# Reshaping a nanobody against a Maribacter racemase family protein

An arginine stands out on one helix of the target, an aspartate/glutamate racemase family protein from Maribacter. It offers a binding nanobody both a positive charge to pair with and a long side chain to lie against. Everything said here about structure and binding comes from computed predictions, not measurements.

Target sequence: MTRVGVLGTTGTILAKVYPEVLSKYGIEVIQPSEDIQDLFVHPSIYDTRYGIKAFSNPVHQKAKENLSMAATYLSRKGAQAVILGCTEIPLAIQYEKIENSLIIDATTVLASALIRESKKMEQLV

Starting nanobody: DVQLVESGGGLVQPGGSLRLSCAYSGSFTRIFALDWYRQAPGKERELVAGIWRFFSDDADSTNYADSVKGRFTISRDSAKNTVYLQMNSLKPEDTAVYYCNALVYEGGYARRYWGQGTQVTVSS

Predicted complex (target, then binder):
Amino acid sequence: MTRVGVLGTTGTILAKVYPEVLSKYGIEVIQPSEDIQDLFVHPSIYDTRYGIKAFSNPVHQKAKENLSMAATYLSRKGAQAVILGCTEIPLAIQYEKIENSLIIDATTVLASALIRESKKMEQLV
Amino acid sequence: DVQLVESGGGLVQPGGSLRLSCAYSGSFTRIFALDWYRQAPGKERELVAGIWRFFSDDADSTNYADSVKGRFTISRDSAKNTVYLQMNSLKPEDTAVYYCNALVYEGGYARRYWGQGTQVTVSS
Repeated sequence: MTRVGVLGTTGTILAKVYPEVLSKYGIEVIQPSEDIQDLFVHPSIYDTRYGIKAFSNPVHQKAKENLSMAATYLSRKGAQAVILGCTEIPLAIQYEKIENSLIIDATTVLASALIRESKKMEQLV
Repeated sequence: DVQLVESGGGLVQPGGSLRLSCAYSGSFTRIFALDWYRQAPGKERELVAGIWRFFSDDADSTNYADSVKGRFTISRDSAKNTVYLQMNSLKPEDTAVYYCNALVYEGGYARRYWGQGTQVTVSS
């Protein structure tokens, strides 16, 4: 797996959090274009009429559909997996695949990296 | 709303060819993607081929499932509001119901619309 997409908050995307971390492991990160982030991802989290922060039990259908489209965008841009990079998005995306791409919870990615770093530290001792 | 109507399915021998057509109509601001999916008995629906163009893209792009690369070709005729799937070198494994799908942008909302499907059977 050499190319992954990331769905996250606009702050996370602009700070390049996932590219900074994943580049250490030879993984290219594909992020939403500005228009996809601004029209489909950001409002699905934050819009007061339908965003997940306002409506999470159940999540509004508009948020689900718009986030699914953003995941499709990343898949079409070559992502082999799409990382759900904030705690809200897994509420809207509860399936394990989109087209030919895996859906991966950010907690799983972090846990795997921490286990690997822990094993490196054990080897040095 | 967007309506999609598939045609061109049928029975064909292994090694044969078929051309599927999907006519789309209705109201929309923009179509982001026109896709062919298929579903074989007892299996999940899978993407076969797509033709797509997002906001800042300069031209249409295409993608294909690995199992059909080199054998199937997706194309569109925008003047006729039709997308095609040319299927060559057909195999029994290609037997499925084939569905046309549109990913449509309208009113700040991205939605998928499905056709009713057309049966393709590859059998000797």

Residues are numbered sequentially along each chain, not by an antibody scheme. Substitutions are always in the nanobody, and each mutant is built on and compared with the current lead, the best design so far.

## 1. What does Arg112→Lys do?

In CDR3, Arg112 forms a salt bridge with target Glu99 and sits near the like charge of target Arg76.

Result: A predicted loss. Lys112 keeps the charge but finds no steady partner. Lysine lacks arginine's broad, flat tip, which may matter here, although the missing salt bridge need not be the whole cause.

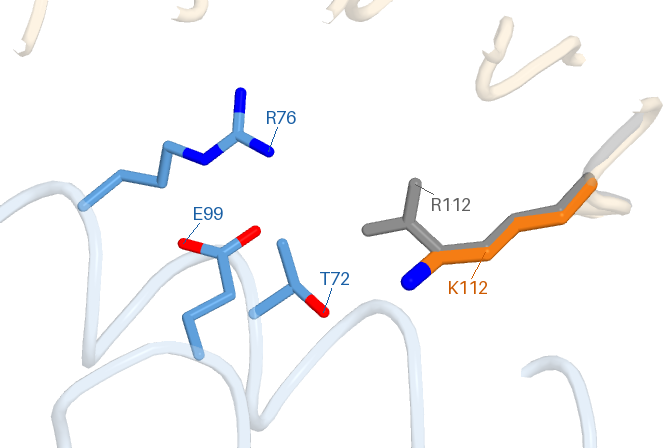
Arg112→Lys near target Thr72, Arg76 and Glu99, with the old side chain gray, the new one orange and target residues blue. These views use one predicted model apiece and draw its polar contacts as dashes; the discussion ignores those that don't recur across predictions.

## 2. How does Phe32→Leu fare?

Phe32, in CDR1, rests on the target's hydrophobic Phe40 and Met69.

Result: Predicted binding holds level. Leu32 touches only Met69, which nanobody Phe54 now also reaches. An aromatic ring seems dispensable at position 32.

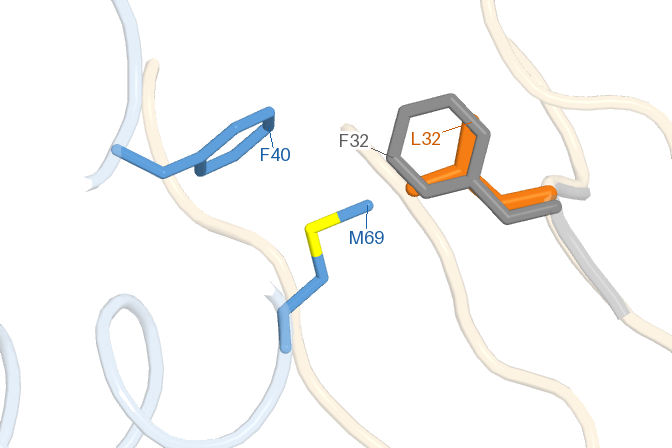
Phe32→Leu beside target Phe40 and Met69.

## 3. What follows from Phe54→Tyr, Leu103→Val, Gly108→Asn and Tyr109→Phe?

Phe54 in CDR2 lies against target Tyr73. In CDR3, Leu103 touches target Met69, the Gly108 backbone hydrogen-bonds to target Asn66, and Tyr109 covers target Lys62 and Glu65.

Result: The predicted loss is large. The mutant cannot be placed reliably on the target, so there are no contacts to interpret, and no single substitution can be blamed.

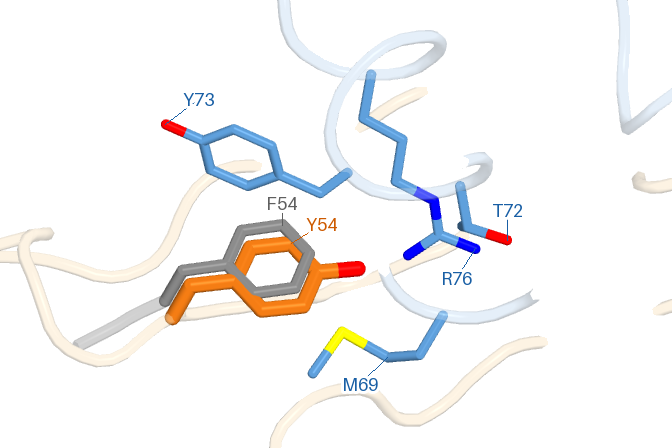
Phe54→Tyr with target Met69, Thr72, Tyr73 and Arg76.

## 4. What happens with Gly108→Ser?

Gly108 has no side chain and meets target Asn66 through a backbone hydrogen bond.

Result: Little changes in predicted binding. Ser108 keeps that bond and adds one to target Lys62. A small hydroxyl fits, but an exposed hydrogen bond may be worth little more than the bonds to water it replaces.

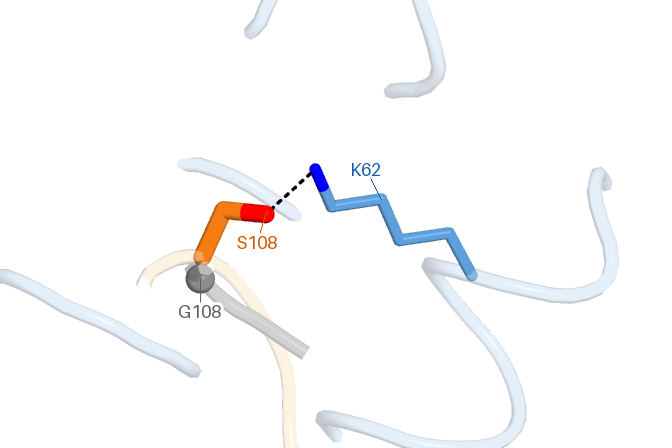
Gly108→Ser next to target Lys62.

## 5. What is the effect of Trp52→Phe?

Trp52, in CDR2, lays its double ring against target Arg76.

Result: A predicted gain makes this mutant the current lead. Phe52 has the same partner, so the contacts alone do not explain the gain. Perhaps the smaller ring fits more easily while still offering arginine an aromatic face.

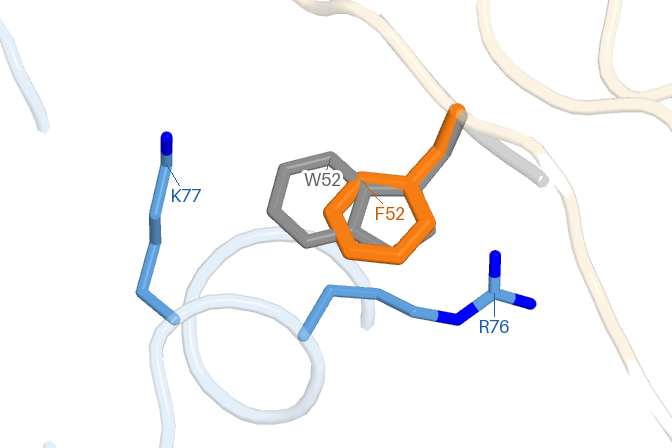
Trp52→Phe by target Arg76 and Lys77.

## 6. And Phe52→Met?

The newly adopted Phe52 sits against target Arg76.

Result: This brings a large predicted loss. Met52 touches target Tyr73 and Arg76, but the interface shifts around it. Nanobody Phe54 trades Arg76 for target Ile36, Phe55 leaves target Phe40, and Gly108 loses its bond to target Asn66. A flexible chain probably cannot replace a flat ring against the arginine.

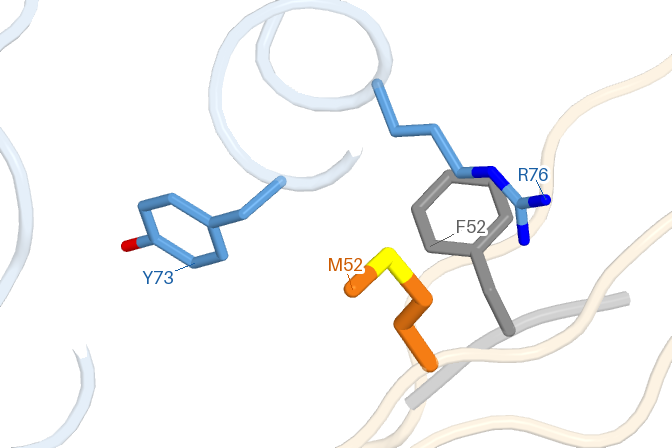
Phe52→Met alongside target Tyr73 and Arg76.

## 7. Where does Tyr105→Thr lead?

Tyr105, in CDR3, leans on target Phe40.

Result: There is neither a predicted gain nor a loss. Thr105 still reaches Phe40, though nanobody Gly108 gives up its bond to target Asn66. A smaller side chain apparently suffices here.

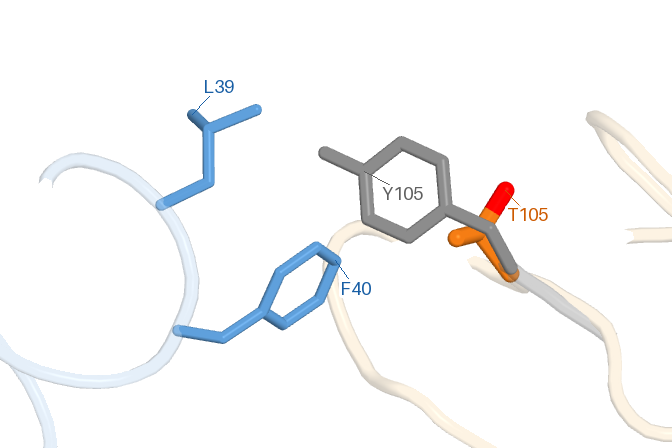
Tyr105→Thr near target Leu39 and Phe40.

## 8. How do Phe32→Tyr and Gly107→Trp combine?

Phe32 contacts target Phe40 and Met69, while Gly107 in CDR3 only grazes target Lys62.

Result: The pair produces a large predicted loss. Tyr32 retains only Phe40, and Trp107 hardly engages Lys62 despite its bulk. Nanobody Phe54 moves from target Arg76 to Met69, and Arg111 loses its salt bridge with target Glu65. A hydroxyl may suit the hydrophobic patch poorly, or tryptophan may strain the loop.

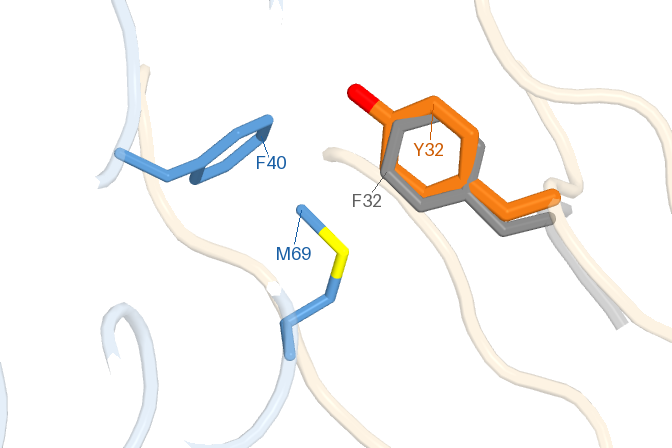
Phe32→Tyr at target Phe40 and Met69.

## 9. What comes of Phe32→Pro with Gly108→Ser?

Phe32 again starts on target Phe40 and Met69, and Gly108 is bonded to target Asn66.

Result: The combination gives a predicted gain and becomes the current lead. Pro32 has no lasting target contact, but nanobody Tyr105 now reaches Met69. Ser108 bonds to target Lys62 and Asn66, while Arg112 loses its salt bridge with target Glu99. Both substitutions restrict the backbone and may steady their loops. Serine alone was neutral in an earlier lead, so the credit stays with the pair.

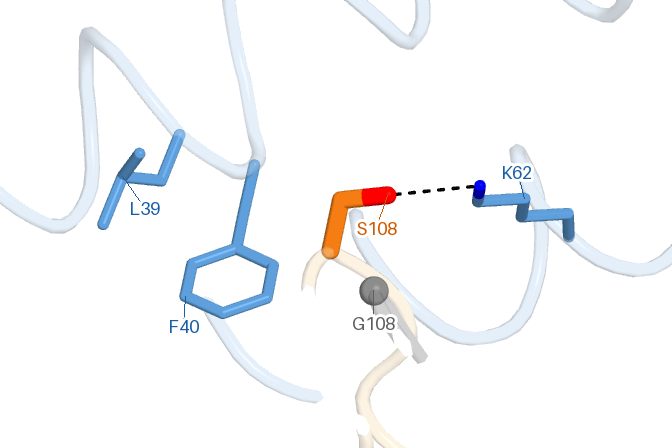
Gly108→Ser with target Leu39, Phe40 and Lys62.

## 10. What does Arg112→Lys do in this setting?

Arg112 now lies near target Arg76 without pairing with target Glu99.

Result: Once more, a predicted loss. Lys112 just brushes target Thr72, and nanobody Tyr109 gains a hydrogen bond to the backbone of target Lys62. With no salt bridge to lose, the contacts leave this loss unexplained.

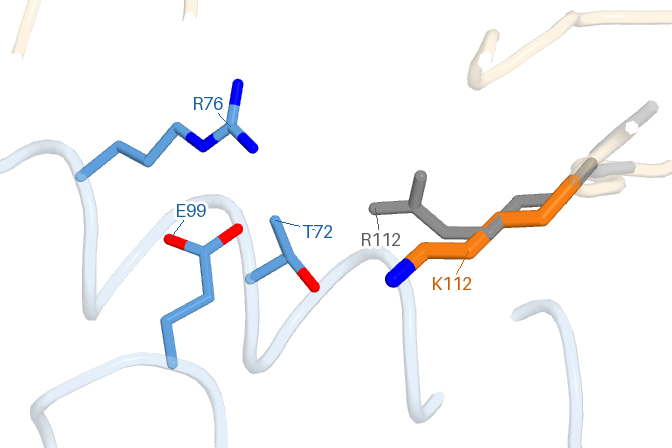
Arg112→Lys among target Thr72, Arg76 and Glu99.

## 11. What about Leu103→Lys and Ser108→Asn?

Leu103 rests on target Met69, and Ser108 hydrogen-bonds to target Lys62 and Asn66.

Result: A large predicted loss follows, with no dependable binding position. Asn108 also appeared in mutant 3, which fared similarly. It may be too large for this spot, but it is never tested alone.

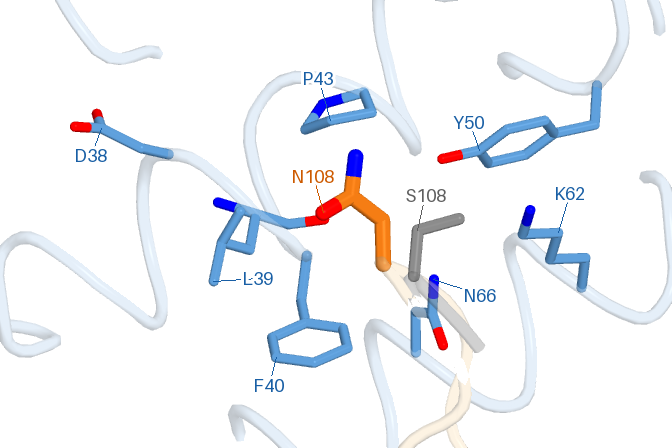
Ser108→Asn, overlaid on the earlier design's pose, with target Asp38, Leu39, Phe40, Pro43, Tyr50, Lys62 and Asn66.

## 12. How do Gly50→Met, Phe52→Trp, Tyr105→His and Tyr109→Asn fare?

In CDR2, Gly50 grazes target Arg76 and Phe52 lies against it. Tyr105 covers target Phe40 and Met69, and Tyr109 covers target Lys62 and Glu65.

Result: Together they cause a large predicted loss, and the model finds no convincing complex. Added bulk near Arg76 and reduced hydrophobic surface in CDR3 are both plausible causes.

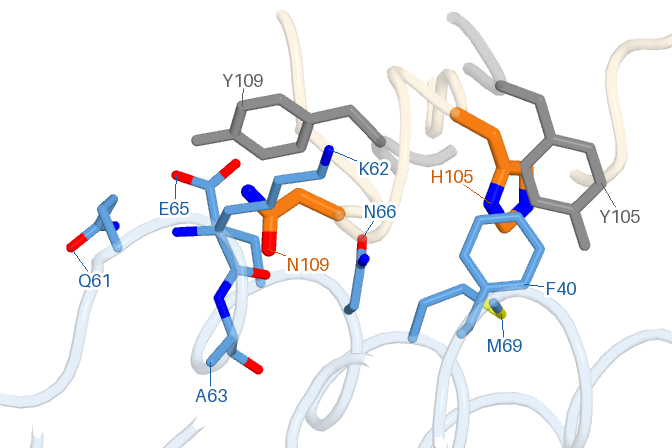
Tyr105→His and Tyr109→Asn, overlaid on the earlier design's pose, near target Phe40, Lys62, Glu65, Asn66 and Met69.

## 13. What follows from Pro32→Leu, Ala33→Ile, Leu103→Lys and Arg112→Lys?

In CDR1, Pro32 has no steady partner and Ala33 scarcely reaches target Arg76. Leu103 touches target Met69, and Arg112 sits near Arg76.

Result: The set yields a predicted gain and takes over as the current lead. Leu32 covers target Phe40 and Met69, and Ile33 presses against Arg76. Lys103 keeps the Met69 contact despite approaching Arg76's like charge, while Lys112 only skims target Ser68. Nanobody Tyr105 shifts from Met69 to target Leu39, Ser108 loses its bond to target Asn66, and framework Leu47 leaves target Glu99. Fuller CDR1 packing may outweigh these costs, but no substitution can be credited individually.

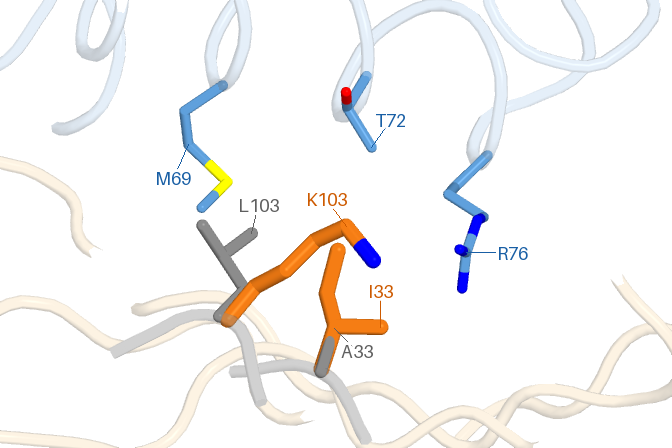
Leu103→Lys and Ala33→Ile around target Met69, Thr72 and Arg76.

## 14. What does Asp57→Glu do?

Asp57, in CDR2, forms a salt bridge with target Lys77.

Result: Predicted binding is essentially unchanged. Glu57 keeps the bridge, and nanobody Ser56 gains a hydrogen bond to target Asp35. The flexible lysine probably accommodates either length of acid.

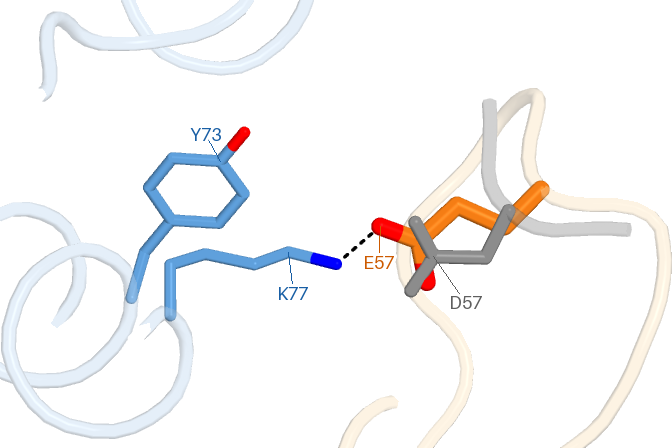
Asp57→Glu by target Tyr73 and Lys77.

## 15. And Arg30→Tyr together with Asp57→Glu?

Arg30 in CDR1 makes no steady target contact, while Asp57 pairs with target Lys77.

Result: The prediction stays level, so neither substitution is kept. Glu57 preserves the bridge and Tyr30 finds no lasting partner, suggesting that position 30 lies outside the working interface.

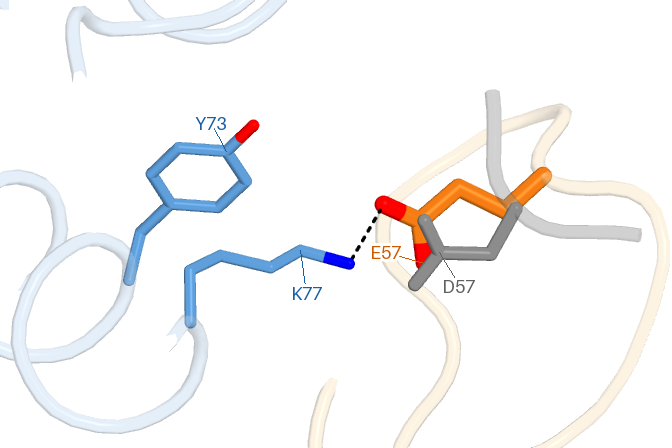
Asp57→Glu with target Tyr73 and Lys77.

## What does this target want from a binder?

The best design is mutant 13, a large predicted gain over the start, with a confidently modelled interface. It carries Phe32→Leu, Ala33→Ile, Trp52→Phe, Leu103→Lys, Gly108→Ser and Arg112→Lys.

Final nanobody: DVQLVESGGGLVQPGGSLRLSCAYSGSFTRILILDWYRQAPGKERELVAGIFRFFSDDADSTNYADSVKGRFTISRDSAKNTVYLQMNSLKPEDTAVYYCNAKVYEGSYARKYWGQGTQVTVSS

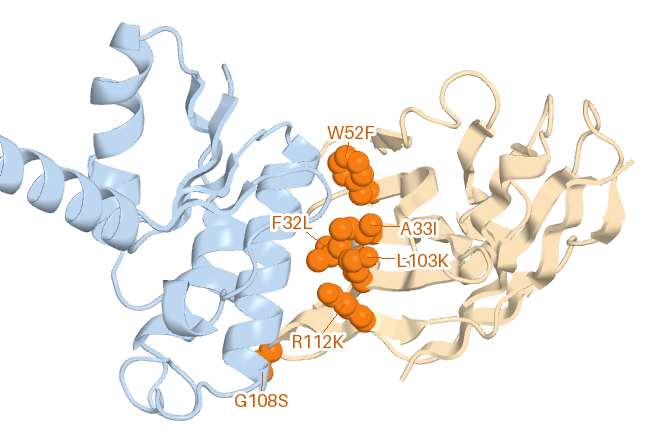
The final complex, with the target pale blue, the nanobody pale orange and side chains that differ from the start as orange spheres.

The predictions favor enclosing target Arg76 with an aromatic ring at nanobody position 52, where phenylalanine does best. Hydrophobic Ile33 and a salt bridge from nanobody Asp35 complete that setting. Nearby, nanobody Phe54 covers target Tyr73, and either acid at position 57 pairs with target Lys77.

The target's Leu39, Phe40 and Met69 patch takes nonpolar surface from nanobody Leu32, Phe55, Tyr105, Ala110 and the stem of Lys103, with latitude in size at 32 and 105. Small Ser108 and aromatic Tyr109 meet target Lys62, while the Ala110 backbone bonds to target Asn66.

The predictions argue against methionine at 52 and against Arg112→Lys on its own. Asparagine at 108, and tyrosine at 32 paired with tryptophan at 107, also warrant caution, although they appear only in combined changes.